# A two-helix minibinder against a restriction-modification M subunit

The starting design was a 63-residue minibinder with two helices lying against a largely helical target, the N-terminal domain-containing protein of a type I restriction-modification M subunit from Thiolapillus sp.

Target sequence: MNQKNLDTEIWAVADLLRGDFKQSEFGKIILPFTVLRRLECVLEPTREAVLEQYEAIRNDDLDQDLILPGIARAPFYNTSKFSLATLGSTSTRHNLEEYISRFSANARQIFDEFSFSNWIDKLDQHDLLYLVVKEFRGIDLHPDR

Starting design: QPRFVEPVLEPIKQFEAAYPRANGTDDDRDYKKALIEAIQEILRPLDDHLKDFRDRAGKARKQ

This is the structural model for those sequences.
Amino acid sequence: MNQKNLDTEIWAVADLLRGDFKQSEFGKIILPFTVLRRLECVLEPTREAVLEQYEAIRNDDLDQDLILPGIARAPFYNTSKFSLATLGSTSTRHNLEEYISRFSANARQIFDEFSFSNWIDKLDQHDLLYLVVKEFRGIDLHPDR
Amino acid sequence: QPRFVEPVLEPIKQFEAAYPRANGTDDDRDYKKALIEAIQEILRPLDDHLKDFRDRAGKARKQ
């Protein structure tokens, strides 16, 4: 039996980090990835509608922060075509940074508080970034309860 | 409309201040438990704001 739950998935990520990172550093990697995956899950049901509207208004003099959250049905949104599942293994760092950069400013500010770009770079330097992304893309964090 | 980020940032700062102490031993089970609890404390404000946003959007459409 293989019931993946949050405890099991977090433990699997911690094991990936254990040779290259101190235990005090695990939270600095795992917490922002967990937030990222939760935001992705929240946005998934409306993702196509948001991208369609973004393409329709991107060249207009309109405030996207007044329009896109209503379509996303969330106080934040993302205009990237990437997801954690589509970053690929050959340009993972660049594609992940592009994905994060396309969040509305309020969500990006959360990742700035974590200094997440620095930890993404460290994971990439250790050849662990794609493996960590692969673990998180499989975690279901849809808020339905 | 309330800002999304400000109610989330304070629990994050409180967690970071407390996290090294909760980590404090060689026991991986204590560390895992502390990390799972920290995840829940960060995700809860996000969930609260999502619900609040959707509740307000529902009221606006009815008016």
């Amino acid at each position: 039996m293989n019931q993946k739950n949050l405890d099991t998935e977090i433990w699997a990520v911690a094991d990936l980090l254990r040779g290259d990172f101190k235990q005090s550093e695990f939270g600095k990697i795992i917490l922002p990835f967990t937030v990222l995956r939760r935001l992705e899950c929240v946005l998934e049901p409306t993702r196509e509608a948001v991208l369609e509207q973004y393409e329709a208004i991107r060249n207009d003099d309109l405030d996207q922060d007044l329009i896109l959250p209503g379509i996303a049905r969330a106080p934040f949104y993302n205009t990237s075509k990437f997801s954690l599942a589509t970053l690929g293994s050959t340009s993972t760092r660049h594609n992940l940074e592009e994905y994060i950069s396309r969040f509305s400013a309020n969500a990006r500010q959360i990742f700035d508080e974590f200094s997440f770009s620095n930890w993404i770079d460290k994971l990439d330097q250790h050849d662990l970034l794609y493996l960590v992304v692969k673990e998180f893309r499989g975690i279901d964090l849809h808020p339905d309860r | 409309q309330p800002r999304f980020v400000e109610p989330v940032l304070e629990p994050i700062k409180q967690f970071e201040a407390a996290y090294p102490r909760a980590n404090g031993t060689d026991d991986d089970r204590d560390y895992k438990k502390a990390l799972i609890e920290a995840i829940q404390e960060i995700l809860r404000p996000l969930d609260d704001h999502l619900k609040d946003f959707r509740d307000r959007a529902g009221k606006a459409r009815k008016q």

The binder's first helix set Phe4, Val5, Val8, Leu9 and Ile12 against the target's stretch from Asn106 to Phe114. Its second helix ran from the target's Trp11 and Arg18, past Leu31 and Arg38, to the loop around Ala74. All structures and binding outcomes here came from computational prediction, and none was measured experimentally.

## Val5Ala

Val5, in the binder's first helix, rested against the target's Asn106 and Gln109. Trimming it to alanine gave a predicted gain. Ala5 kept only the Gln109 contact, so added surface was not the explanation; alanine's preference for helices may have helped. This mutant became the parent sequence.

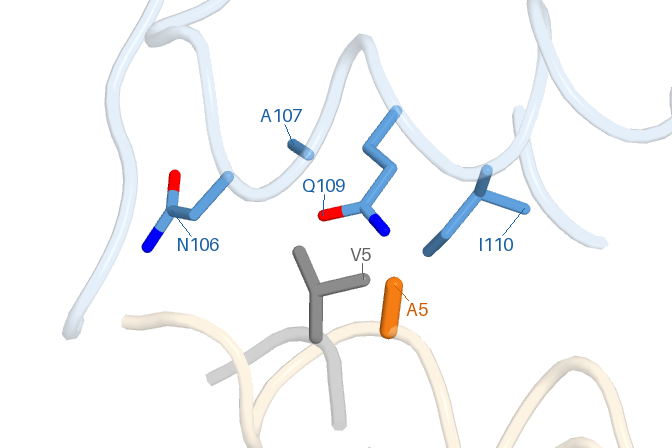
Val5Ala beside the target's Asn106 and Gln109, with the old side chain gray, the new one orange and target residues blue. The close-ups each come from a single predicted structure, whose polar contacts are dashed; the description keeps to bonds found in a majority of the models.

## Phe53Trp

Late in the second helix, Phe53 nestled among the target's Pro69, Arg73, Ala74 and Pro75. Tryptophan brought a predicted loss and was dropped. It reached the same residues, so the contacts leave the result unexplained, though the larger ring may have fitted less comfortably.

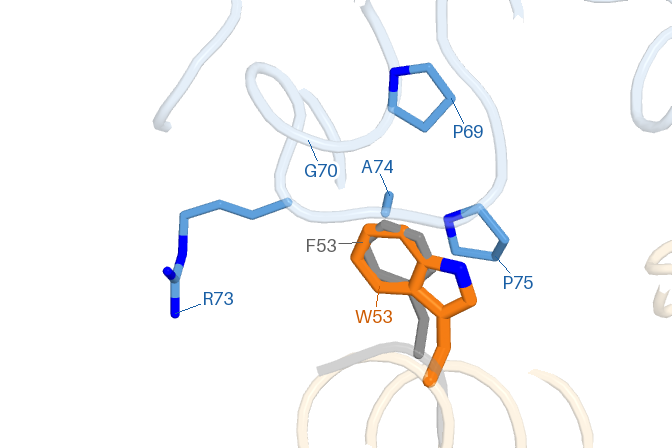
Phe53Trp with the target's Pro69, Arg73, Ala74 and Pro75.

## Asp28Glu

Asp28, near the start of the second helix, formed a salt bridge with the target's Arg18. Lengthening it to glutamate produced a predicted loss, and the parent sequence stood. Glu28 kept the bridge and also touched and hydrogen-bonded to the target's Trp11, so the contacts offer no clear cause.

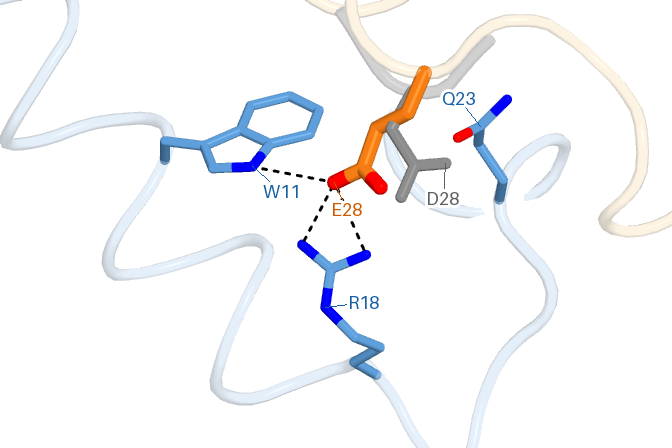
Asp28Glu with the target's Trp11, Arg18 and Gln23.

## Asp28Glu/Phe53Ile

This mutant changed both the binder's partner for the target's Arg18 and its ring beside the target's Pro69 to Pro75. The result was a predicted loss, and it was set aside. Glu28 still paired with Arg18, but Ile53 reached only Ala74 and Pro75, and the binder's Arg54 lost its hydrogen bond to the target's Arg73 backbone. Either swap could have contributed.

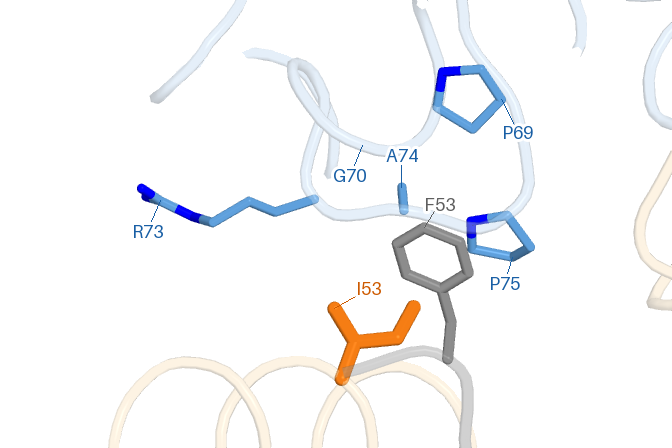
Phe53Ile with the target's Pro69, Arg73, Ala74 and Pro75.

## Leu50Ile

Leu50, in the second helix, lay against the target's Val42 and Ala74. Its isomer came out as a predicted loss and was not kept. Ile50 held Val42 but traded Ala74 for Phe76, suggesting that branching nearer the backbone suited this site less well.

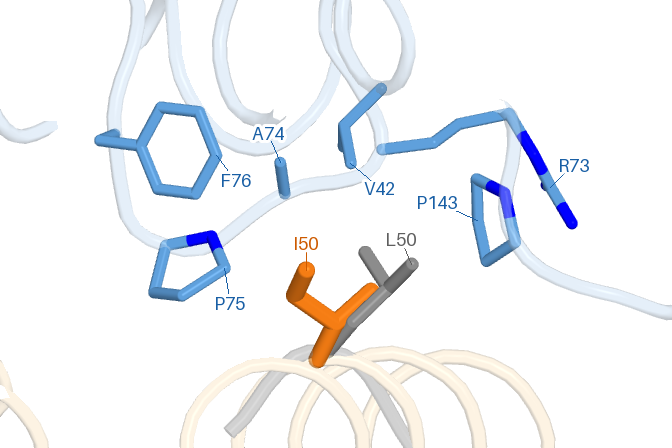
Leu50Ile with the target's Val42, Ala74 and Phe76.

## Tyr31Leu

Tyr31, early in the second helix, leaned on the target's Gln23 and Phe26 and hydrogen-bonded to the backbone of Gln23 and Gly27. A predicted loss followed, so tyrosine stayed. Leucine still touched Gln23 and Phe26 but had no hydroxyl for those bonds, which probably mattered. The binder's Leu35 also slipped off the target's Ile30 and Leu31.

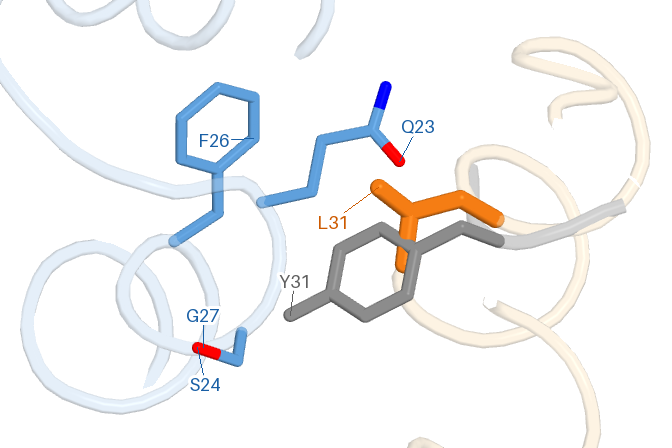
Tyr31Leu with the target's Gln23, Phe26 and Gly27.

## Leu9Pro

In the first helix, Leu9 covered the target's Ile110 and Glu113. Proline was rejected with a predicted loss. It merely grazed Glu113, and the binder's Ala5 and Ile12 lost contacts too. Lacking a backbone amide hydrogen, proline likely disturbed the helix as well as removing hydrophobic bulk.

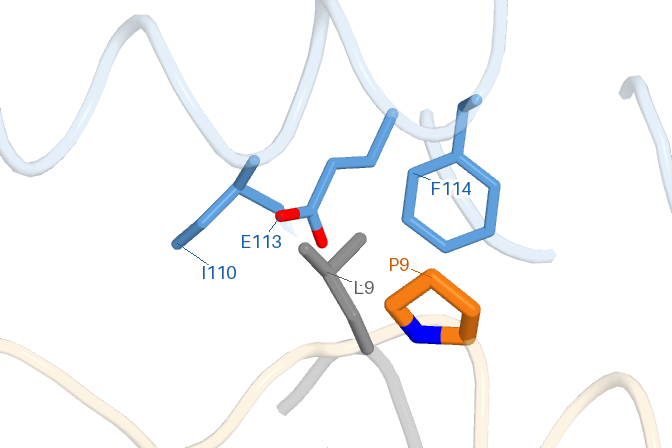
Leu9Pro with the target's Ile110, Glu113 and Phe114.

## Tyr31Ser/Asp47Gly

These swaps replaced the tyrosine bonded to the target's Gln23 and Gly27 and the second-helix aspartate paired with the target's Arg38. The predicted loss was large, and neither was retained. Ser31 managed only a hydrogen bond to Gln23, while Gly47 could form no salt bridge and may have loosened the helix. Their separate costs could not be told apart.

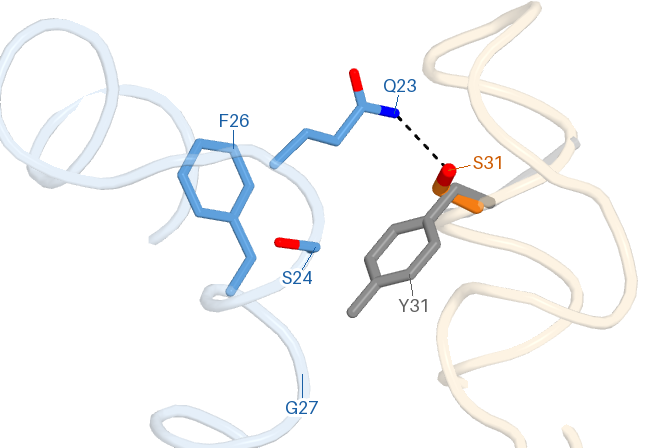
Tyr31Ser with the target's Gln23, Phe26 and Gly27.

## Phe53Met

Here a flexible chain replaced the ring that touched the target's Pro69 and Arg73 to Pro75. Phenylalanine remained, since the mutant showed a large predicted loss. Met53 missed Pro69, the binder's Arg54 lost its bond to the target's backbone, and even the distant salt bridge to the target's Arg18 opened. A rigid ring of the right size may help seat the whole helix.

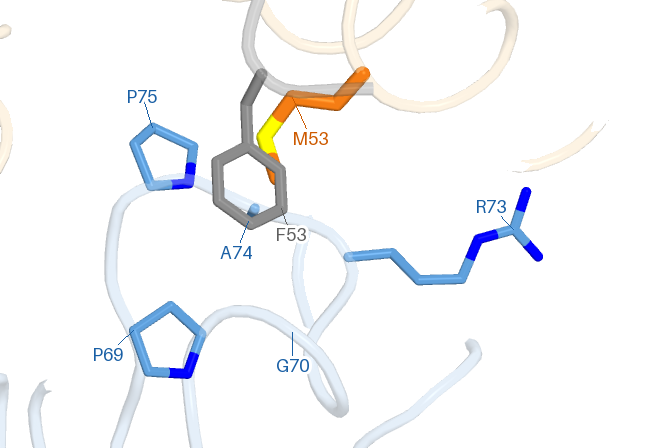
Phe53Met with the target's Pro69, Arg73, Ala74 and Pro75.

## Asp28Glu/Ile36Phe

In the second helix, Asp28 paired with the target's Arg18, and Ile36 touched the target's Asp7 and Ile10. Together the swaps yielded a predicted gain, and both entered the parent sequence. The old contacts held, while Glu28, Phe36, Tyr31 and Leu35 of the binder all gathered against the target's Trp11. Enclosing that indole plausibly helped. Glu28 alone had been a loss, which points to Phe36 or to the combination.

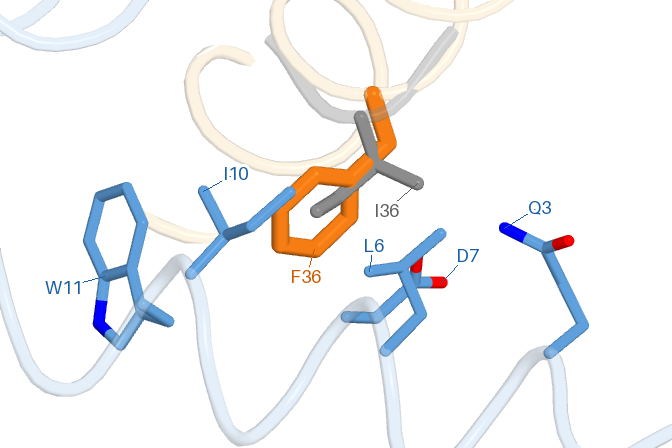
Ile36Phe with the target's Asp7, Ile10 and Trp11.

## Tyr19Asn

Tyr19, in the loop between the binder's helices, only brushed the target's Ser24. Asparagine left the prediction essentially unchanged and was not adopted. Its contact was just as faint, suggesting that the ring had added little.

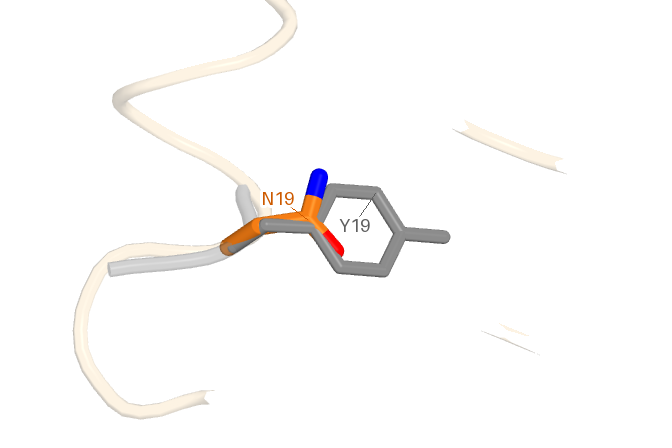
Tyr19Asn, with no target residue close enough to draw.

## Phe36Leu

The binder's Phe36 spanned the target's Asp7, Ile10 and Trp11. Shrinking it to leucine meant a predicted loss, so the ring stayed. Like the earlier isoleucine, Leu36 touched Asp7 and Ile10 but fell short of Trp11. With Glu28 still present, this supported a role for the aromatic contact itself.

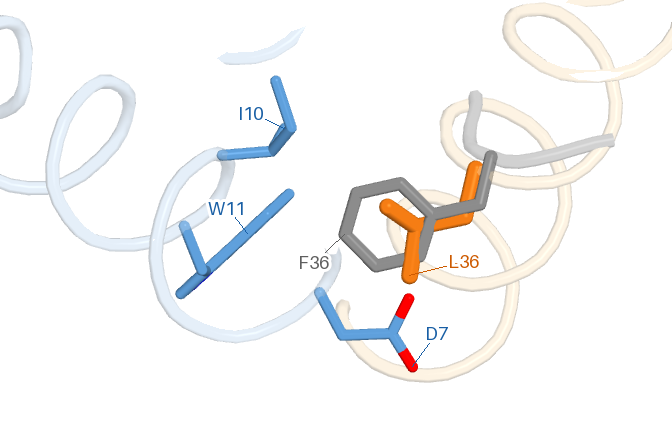
Phe36Leu with the target's Asp7, Ile10 and Trp11.

## Arg61Val

Arg61, near the binder's C-terminus, had no lasting partner on the target. Valine made no appreciable predicted difference, and the parent sequence was kept. It found no partner either, as expected outside the interface.

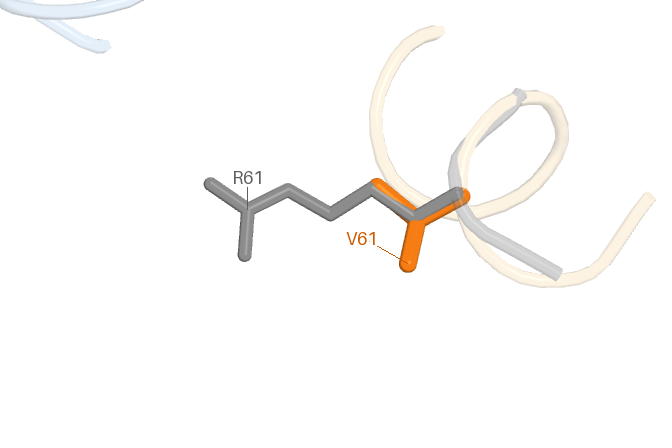
Arg61Val, with no target residue near enough to show.

## Glu16Asp

Glu16, in the first helix, made only glancing contact with the target's Lys28. The shorter acid was neutral in the prediction and was left out. Asp16 did form a salt bridge with Lys28, but such a pair may be worth little if water competes for both charges.

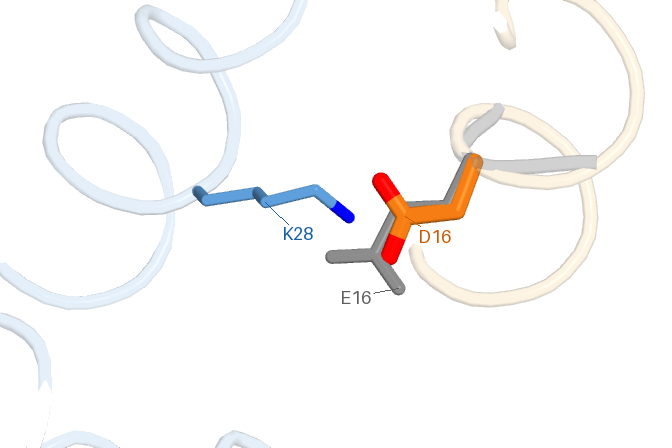
Glu16Asp with the target's Lys28.

## Phe53Thr

This swap put a small polar residue in place of the ring lying against the target's Pro69 and Arg73 to Pro75. It registered a predicted loss and was discarded. Like isoleucine, Thr53 touched only Ala74 and Pro75, apparently too short to fill the site.

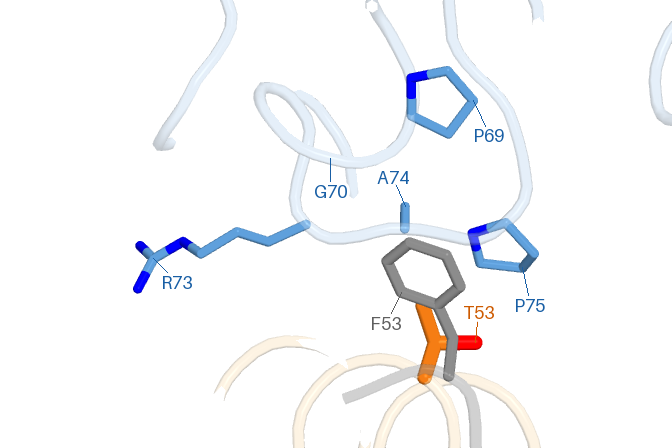
Phe53Thr with the target's Pro69, Arg73, Ala74 and Pro75.

## Phe53His/Arg54Tyr

Next to the binder's Phe53 and its site at the target's Pro69 to Pro75, Arg54 hydrogen-bonded to the backbone of the target's Arg73, despite their like charges. Replacing both led to a predicted loss, leaving the parent sequence in place. His53 bonded to the Ala74 backbone but missed Pro69, while Tyr54 lay against Arg73 without the hydrogen bond. The new bond and the relief of repulsion seemingly did not compensate, though neither swap was isolated.

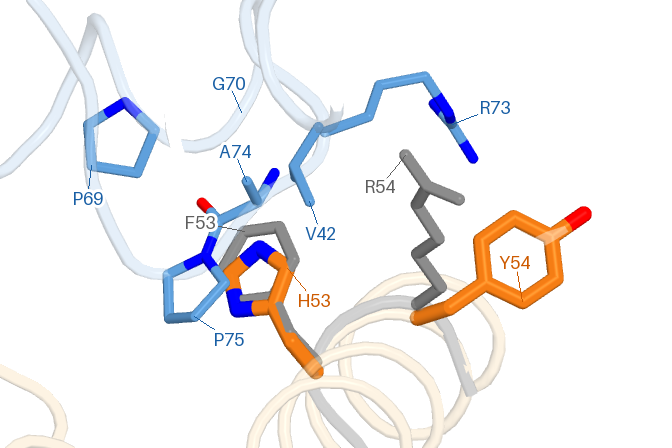
Phe53His/Arg54Tyr with the target's Pro69, Arg73, Ala74 and Pro75.

## Asn23Asp

Asn23, in the binder's loop, skimmed the target's Ser24. Aspartate delivered a predicted gain and joined the parent sequence. Asp23 made no persistent target contact, but the binder's Pro20 and Tyr31 now met Ser24. The benefit was probably indirect, perhaps through a change in how the loop sat.

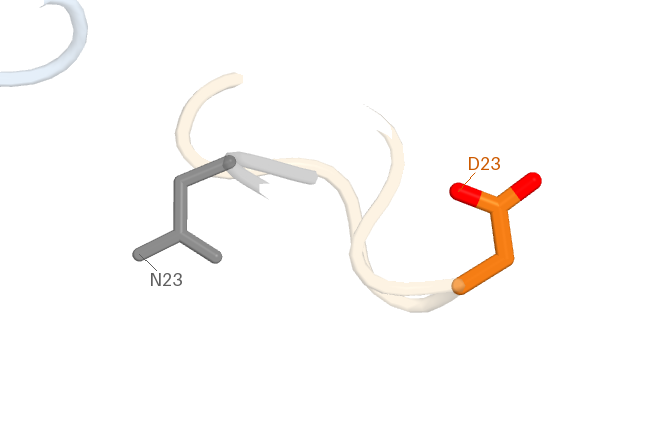
Asn23Asp, with the old binder laid onto the new pose and no target residue close enough to draw.

## Asp27Leu

Asp27, just before the second helix, lightly touched the target's Gln23. Leucine incurred a predicted loss and was not carried forward. It found no stable partner, the binder's Pro20 left the target's Ser24, and the binder's Asp26 lost its hydrogen bond to Gln23. Aspartate often caps the start of a helix, and it may have organized this turn.

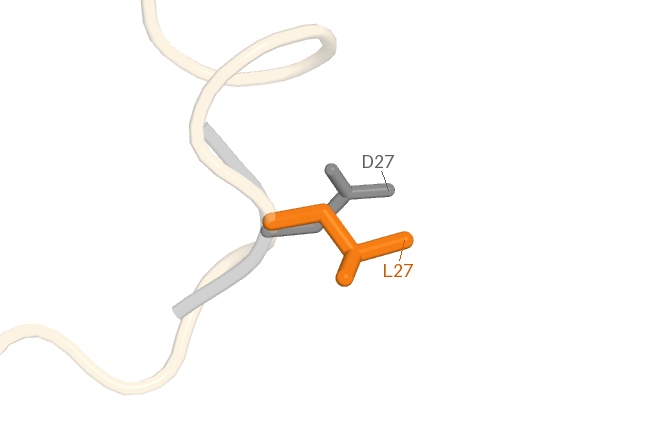
Asp27Leu, with no target residue within drawing range.

## The best design and what the target wants

The best design carried Val5Ala/Asn23Asp/Asp28Glu/Ile36Phe, a large predicted gain over the start, with a confidently modelled interface.

Final design: QPRFAEPVLEPIKQFEAAYPRADGTDDERDYKKALFEAIQEILRPLDDHLKDFRDRAGKARKQ

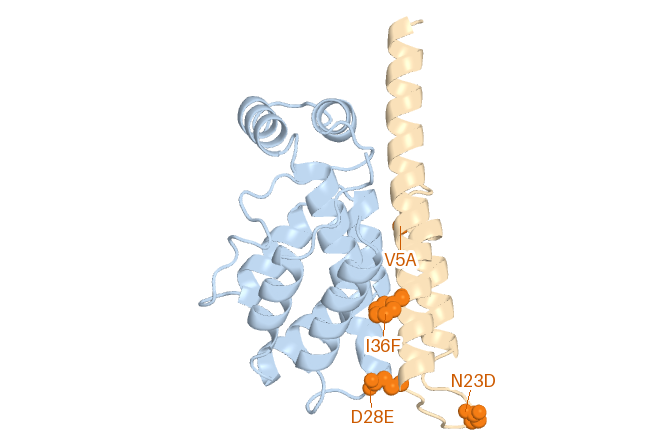
The final complex, with the target pale blue, the binder pale orange and side chains that differ from the start as orange spheres.

The predictions favored a hydrophobic face anchored by aromatic rings along the binder's second helix. Phenylalanine at 36 reached the target's Trp11 where aliphatic residues did not. Tyrosine at 31 combined packing with hydrogen bonds to the target's backbone. At 53, phenylalanine suited the target's Pro69 to Pro75 better than the larger, smaller or more flexible residues tried. Leucine was preferred at binder positions 9 and 50, and a small alanine at 5.

Around that face, the best model kept binder acids at 28 and 47 opposite the target's Arg18 and Arg38, and the binder's Arg54 against the target's Arg73 backbone, although the worth of these bonds was not isolated. The binder's loop favored aspartate at 23 and 27 despite little direct contact, while positions 16, 19 and 61 tolerated the swaps tried.

The predictions argued against proline within the first helix, shrinking the aromatic anchors, a hydrophobic residue at 27, and assuming that an extra hydrogen bond or salt bridge must bring a gain.